Changes to a nanobody against the Alcaligenaceae host attachment protein

The target is the host attachment protein from Alcaligenaceae, shown here as a sequence that may be one domain of it: MIISRNAWIVVADGSRASVYENVGEIGEISLKLLKAVDQKHEPGSHAGEGQHKSSTQEYRDPHAAAKHNFLHALVESLAHDAQASKFSELVLIASPAALGDMRQKMPAALEKKIVKQISKDYSHMAPNELSKTLMHSTD
The starting binder is a nanobody of 115 residues, numbered sequentially along the chain: EVQLVESGGGLVQAGESLRLSCAASGSIASAIVAGWYRQPPGKQREGVAAISQSGTIAYAESVKGRFAISKANAKNTVYLQMNSLRPEDTAVYYCKVKKPDRDYWGQGTQVTVSS

A model of the two together, with the target as the first chain:
Amino acid sequence: MIISRNAWIVVADGSRASVYENVGEIGEISLKLLKAVDQKHEPGSHAGEGQHKSSTQEYRDPHAAAKHNFLHALVESLAHDAQASKFSELVLIASPAALGDMRQKMPAALEKKIVKQISKDYSHMAPNELSKTLMHSTD
Amino acid sequence: EVQLVESGGGLVQAGESLRLSCAASGSIASAIVAGWYRQPPGKQREGVAAISQSGTIAYAESVKGRFAISKANAKNTVYLQMNSLRPEDTAVYYCKVKKPDRDYWGQGTQVTVSS
């Protein structure tokens, strides 16, 4: 696939995310890590208390609540960065369930910047492996 | 092995057009990406345009709206239509085809735009 220079690539699962920028030449993918986050550090739910404060999630499954809170905080962070014009194009990569959670409350301004959505869990990939996988993906 | 041969370069005046062709000795249908690069005098080679196997296209910002990349898989040929040429477009233009095994490069064709 072709990804524009300076586009952002976000790879997430329910507990971590990596945010990359494509700094490659035209027709190449070269990933620069901008930030990596997980539930333990940020941007997470509140420090260990998220499900009781302002969640609309099911209380009975604390693992599902934690994943939802993490993905919701990630979407809010990306929406803020989109409003600040830090990127014009976004490739969003996560499992079908994670993508569903992220899109439930995604602002339209962020959604319109998504040029590609990949329903795969690539969160385990090193950047070099990820760039090769993306190069060979259909767009 | 695939050989790439560029043609269509030359000397033109600012505002004129040129069409570059890149003929491949083998199939380009399996190419992951095909594209055009250029090396201006005294500068590093830079990407100009690329087209994916599925037909997705990217351009360098400096050529958007003036240049158009296309390919004809049946003819194993990649094209670059260059309109509204400027002196800063002066460079040696290279065709590149990325295949799963390796990248293939042409020898280049000179484009010179006089003011």
All structures and outcomes below are computed, not measured: each verdict on binding rests on how a structure prediction model judged the modelled interface.

The first round tested I to T at position 57 of the binder. Predicted affinity, judged against the starting design as the first incumbent, showed no departure, and the incumbent stayed. Position 57 lies in CDR2, where the isoleucine had no steady contact with the target. The threonine only grazed the target's I2. A side chain that contributes little at the interface can probably be exchanged at little cost, which would fit this result.

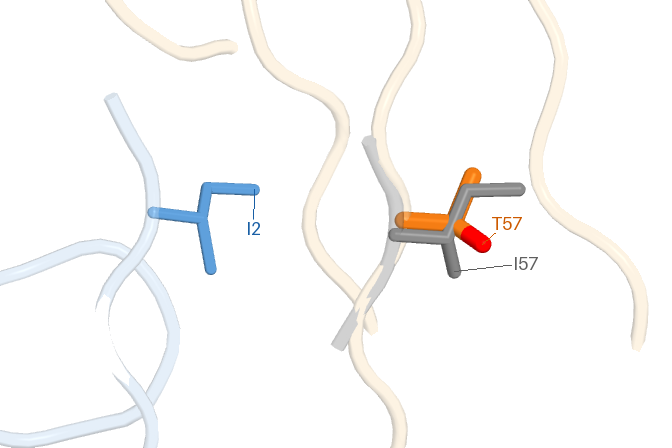
Close-up of I57T, with the old side chain in gray, the new one in orange and the target's I2 in blue. Only one of the repeated predictions is pictured each time, with dashes for its possible hydrogen bonds; the text goes by what most predictions agree on, which may be fewer bonds.

The second round made the change K to N at position 98, in CDR3. The predicted effect on binding was neutral, and the design was not carried forward. The lysine had formed a salt bridge with the target's E28 and packed against its M135; the uncharged asparagine kept only a slight contact with M135. Elsewhere, the binder's Y37 gained a hydrogen bond and packing to E28, and V33 packed on M1, while I32 lost M135 and A50 lost I26. The new contacts may have offset the lost charge pair.

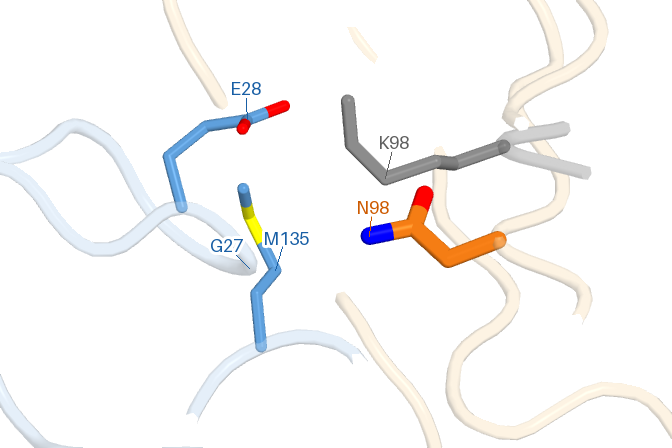
Close-up of K98N, with the target's G27, E28 and M135.

The third round put proline in CDR2: I to P at position 51. The binder was predicted to bind the target much less readily, and the incumbent was kept. The isoleucine had made only a light contact with the target's I2, so lost packing seems too small a cause. With proline, the model no longer settled on a reliable placement of the binder. Proline restricts the backbone, and this stretch of CDR2 may not tolerate that.

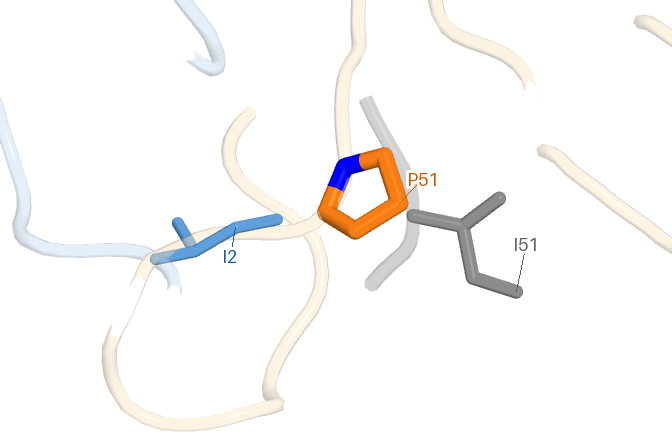
Close-up of I51P, the variant laid onto the earlier design's pose, with the target's I2.

The fourth round shortened a CDR1 side chain: V to A at position 33. Predicted affinity fell far below that of the incumbent, which was retained. The valine had touched the target's I2, G27 and M135, each only lightly. With alanine the predicted complex was no longer dependable, so its contacts cannot be read. The smaller side chain offers less nonpolar surface, but such light contacts do not by themselves explain so large a drop.

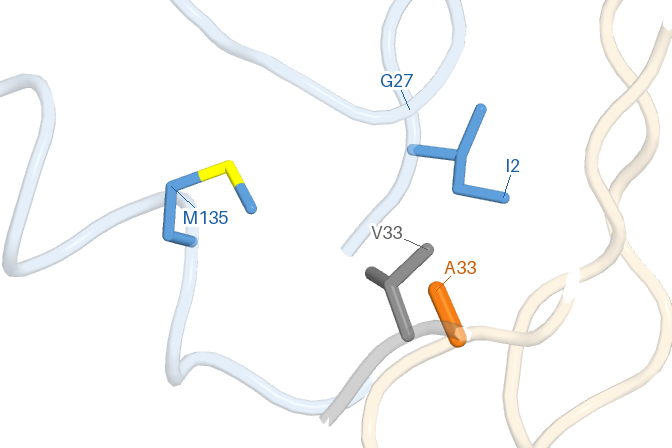
Close-up of V33A, with the target's I2, G27 and M135.

The fifth round changed T to V at position 56, in CDR2. Judged against the incumbent, the predicted effect on binding was an improvement, and the valine was carried forward. The threonine had both hydrogen-bonded to and packed on the target's D139; the valine kept the packing but lost the bond. In the same model, V33 packed on M135 and Y37 gained a hydrogen bond to E28. These gains elsewhere may have outweighed the lost bond.

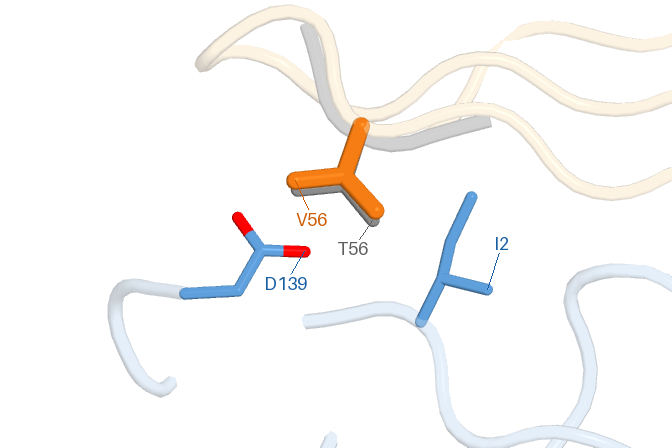
Close-up of T56V, with the target's I2 and D139.

The sixth round returned to that position with V to M at position 56. The binder was now predicted to bind the target less readily, and V56 stayed. The methionine reached more of the target than the valine had, packing on M1 and I2 as well as D139, yet V33 lost its packing on M135. More contact at one position did not bring a better prediction; the longer side chain may have been accommodated at its neighbor's expense.

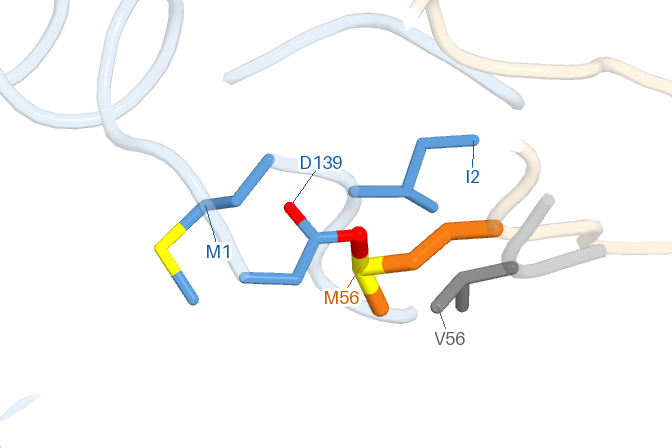
Close-up of V56M, with the target's M1, I2 and D139.

The seventh round changed I to T at position 32, in CDR1. Predicted affinity showed no departure from the incumbent, which was left unchanged. The isoleucine had packed on the target's M135 and H136. The smaller, polar threonine gave up M135 but kept its packing on H136 and added a hydrogen bond to it, while K98 packed on E28. A polar contact may have made up for the lost nonpolar one.

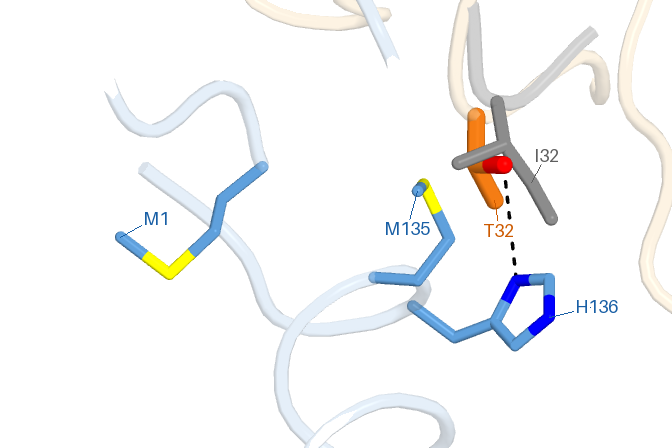
Close-up of I32T, with the target's M1, M135 and H136.

The eighth round introduced a large aromatic residue in CDR2: A to Y at position 58. The predicted effect on binding was a severe reduction, and the alanine was kept. It had made only light contact with the target's I2 and I26. With tyrosine, the model gave no placement that could be trusted, so there are no new contacts to interpret. The much greater bulk may not have fitted here.

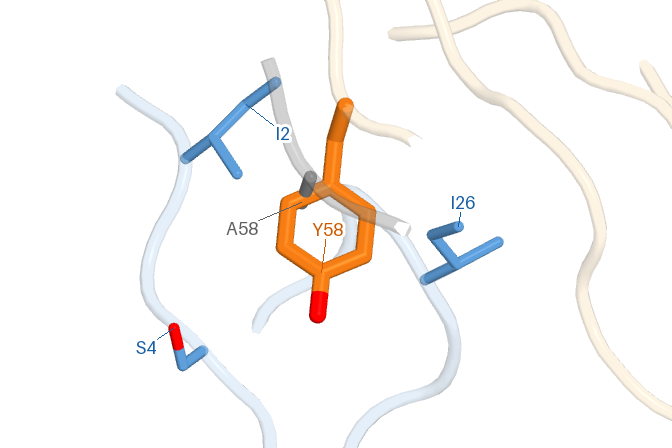
Close-up of A58Y, with the target's I2, S4 and I26.

The ninth round changed P to Y at position 100, in CDR3. The binder was predicted to bind the target as before, and the change was not adopted. Both proline and tyrosine made only slight contact with the target's H136. Nearby, the binder's D101 gained a hydrogen bond to H136, while V33 lost its packing on M135. These two shifts may roughly have cancelled.

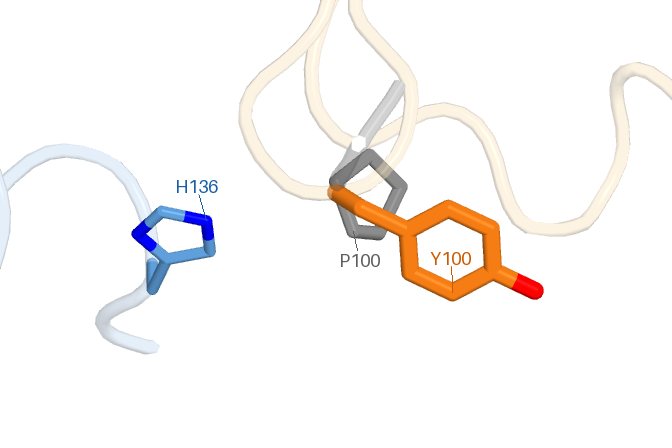
Close-up of P100Y, with the target's H136.

The tenth round removed a hydroxyl from CDR2: S to A at position 52. Predicted affinity declined from that of the incumbent, and the serine stayed. It had packed on the target's I2 and hydrogen-bonded to D139; the alanine kept the packing but could not supply the side-chain hydrogen bond. V33 also lost its packing on M135. The lost polar contact is a plausible cause, though the shift at V33 may have contributed.

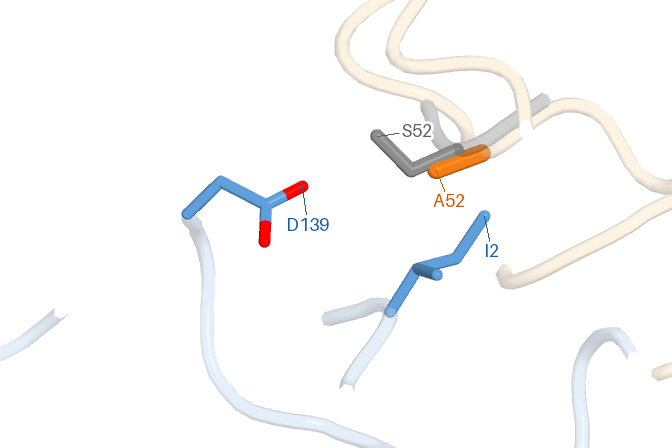
Close-up of S52A, with the target's I2 and D139.

The eleventh round tried A to L at position 58. The predicted effect on binding was an improvement over the incumbent, and the leucine was carried forward. Where the alanine had only brushed the target's I2 and I26, the leucine packed on I2, I3 and S4, and V56 now packed on I2 too. V33 lost M135 and Y37 lost its hydrogen bond to E28. The larger nonpolar surface probably outweighed those losses.

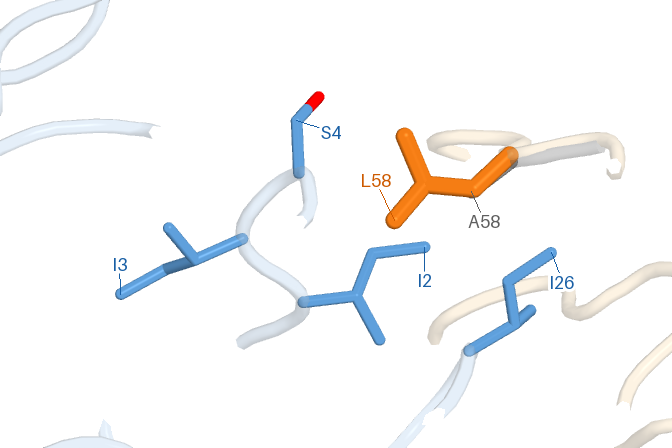
Close-up of A58L, with the target's I2, I3, S4 and I26.

The twelfth round reversed a charge in CDR3: K to E at position 98. The binder was predicted to bind the target far less readily, and the lysine was retained. It had paired with the target's E28 and packed on M135. Glutamate would bring a negative charge towards another, and the model lost confidence in the complex. Repulsion is a likely reason, given that the neutral asparagine had been tolerated in an earlier incumbent.

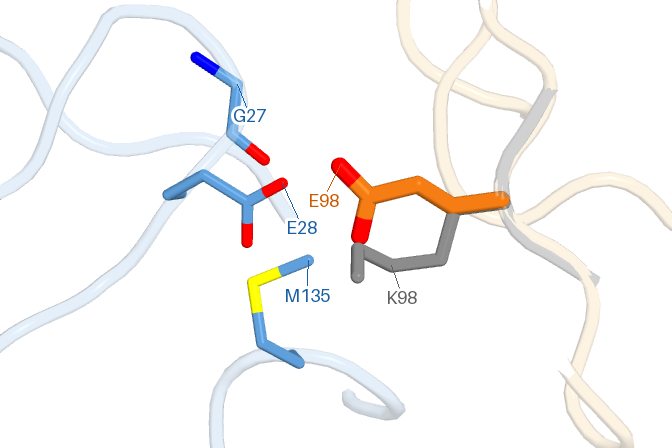
Close-up of K98E, the variant laid onto the earlier design's pose, with the target's G27, E28 and M135.

The thirteenth round changed S to K at position 52. Predicted affinity showed a large decline from the incumbent, so S52 remained. The serine's packing on the target's I2 and its hydrogen bond to D139 were replaced by a model too uncertain to read. A positive charge might have been expected to suit the acidic D139, so charge does not explain the result; the length of lysine may be the difficulty.

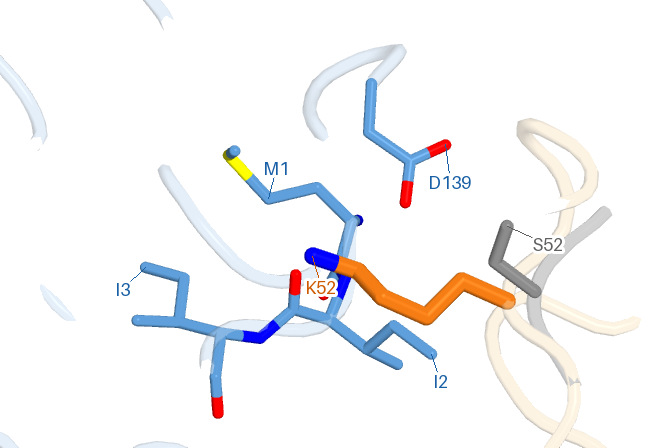
Close-up of S52K, the variant laid onto the earlier design's pose, with the target's M1, I2, I3 and D139.

The fourteenth round changed P to G at position 100. The predicted effect on binding was an improvement, and the glycine joined the incumbent. Like the proline, it made only slight contact with the target's H136. D101 gained a hydrogen bond to H136, while I32 lost its packing there. The same D101 bond had appeared with tyrosine without a predicted gain, so it cannot be the whole explanation. Glycine's greater backbone freedom may have helped.

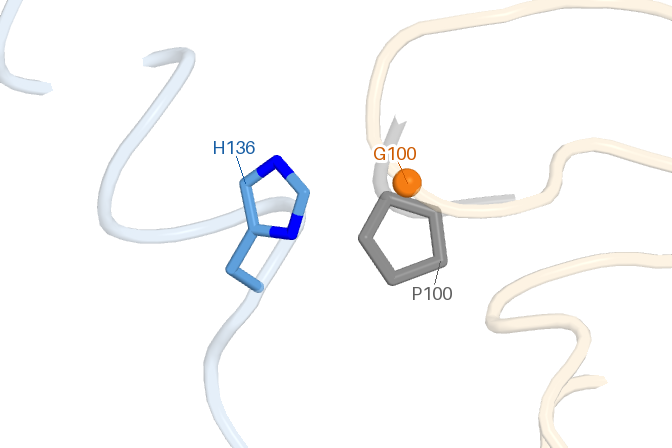
Close-up of P100G, with the target's H136.

The fifteenth round placed proline in CDR2 again, this time A to P at position 50. The binder was predicted to bind the target much less readily, and the alanine was kept. The proline retained the packing on the target's I26 and added G27, but Y37 lost its hydrogen bond to the backbone of I26. That loss may matter more than the added packing.

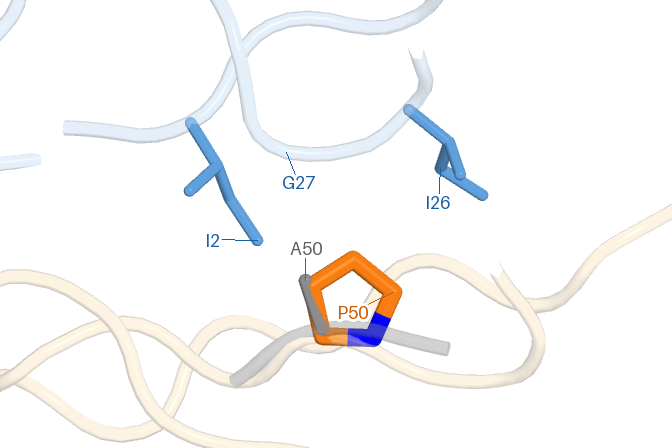
Close-up of A50P, with the target's I2, I26 and G27.

The sixteenth round changed L to F at position 58. Predicted affinity fell far below the incumbent's, and the leucine stayed. It had packed on the target's I2, I3 and S4; the phenylalanine kept I2 but otherwise turned to I26 and G27. Y37 lost its hydrogen bond to the backbone of I26 while packing on that residue, V56 lost D139, and V33 exchanged I2 for E28. The flat aromatic ring appears to have disturbed the surrounding contacts.

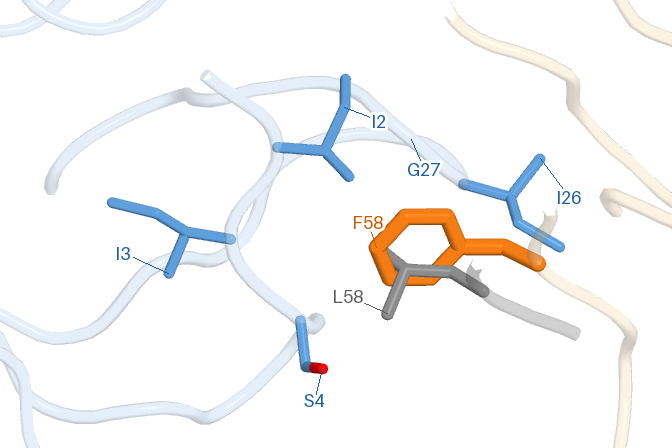
Close-up of L58F, with the target's I2, I3, S4, I26 and G27.

The seventeenth round tried L to Y at position 58. The predicted effect on binding was again a large reduction, and the leucine was retained. The tyrosine packed on the target's I2, S4 and I26, giving up I3. That modest exchange does not account for the size of the drop, though an aromatic ring again seems a poor substitute for leucine.

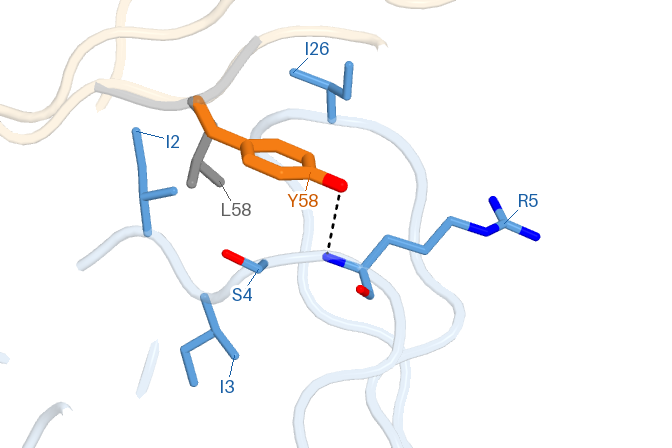
Close-up of L58Y, with the target's I2, I3, S4, R5 and I26.

The eighteenth round trimmed CDR1 slightly: I to V at position 32. The binder was predicted to bind the target as before, and the isoleucine stayed. Both side chains packed on the target's M135, and V33 additionally packed on G27 in the variant. The two residues are similar in size and both nonpolar, which fits the unchanged prediction.

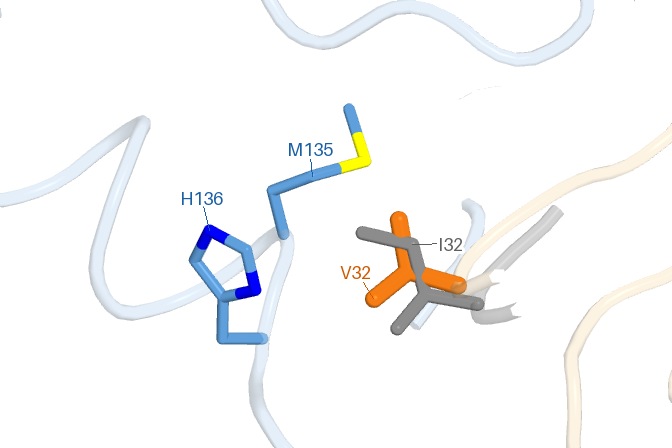
Close-up of I32V, with the target's M135 and H136.

The overall best was therefore the design from the fourteenth round, which combines T56V, A58L and P100G. It was predicted to bind far better than the starting design: EVQLVESGGGLVQAGESLRLSCAASGSIASAIVAGWYRQPPGKQREGVAAISQSGVILYAESVKGRFAISKANAKNTVYLQMNSLRPEDTAVYYCKVKKGDRDYWGQGTQVTVSS

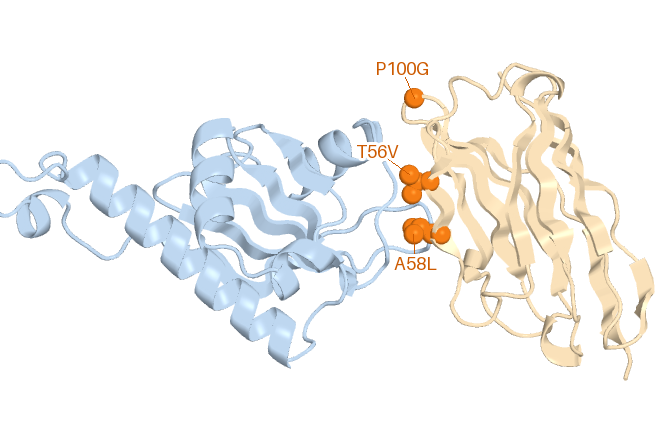
The whole final complex, with the target in pale blue, the binder in pale orange and the side chains that differ from the start as orange spheres.

Taken together, the predictions favor a binder whose CDR2 offers this target compact, mostly nonpolar side chains. At position 58, leucine was favored against the target's I2, I3 and S4, while the aromatic residues tried there fared much worse. At position 56, valine was preferred to both threonine and methionine. Position 52 appears to need a small polar residue: serine reaches D139, and neither alanine nor lysine replaced it well. Proline at 50 or 51 is best avoided.

In CDR3, a positive charge at position 98 suits the target's E28. A neutral residue was tolerated in the starting design, but a negative one is to be avoided. K96 also pairs with E28, though it was never varied. Glycine was favored at position 100, for reasons the contacts only partly show. In CDR1, V33 should not be cut back to alanine, whereas position 32 accepted isoleucine, valine or threonine. The hydrogen bond from Y37 to the backbone of I26 seems worth preserving: it was lost in two of the variants predicted to be much weaker, although other contacts changed in one of them and Y37 itself was not tested.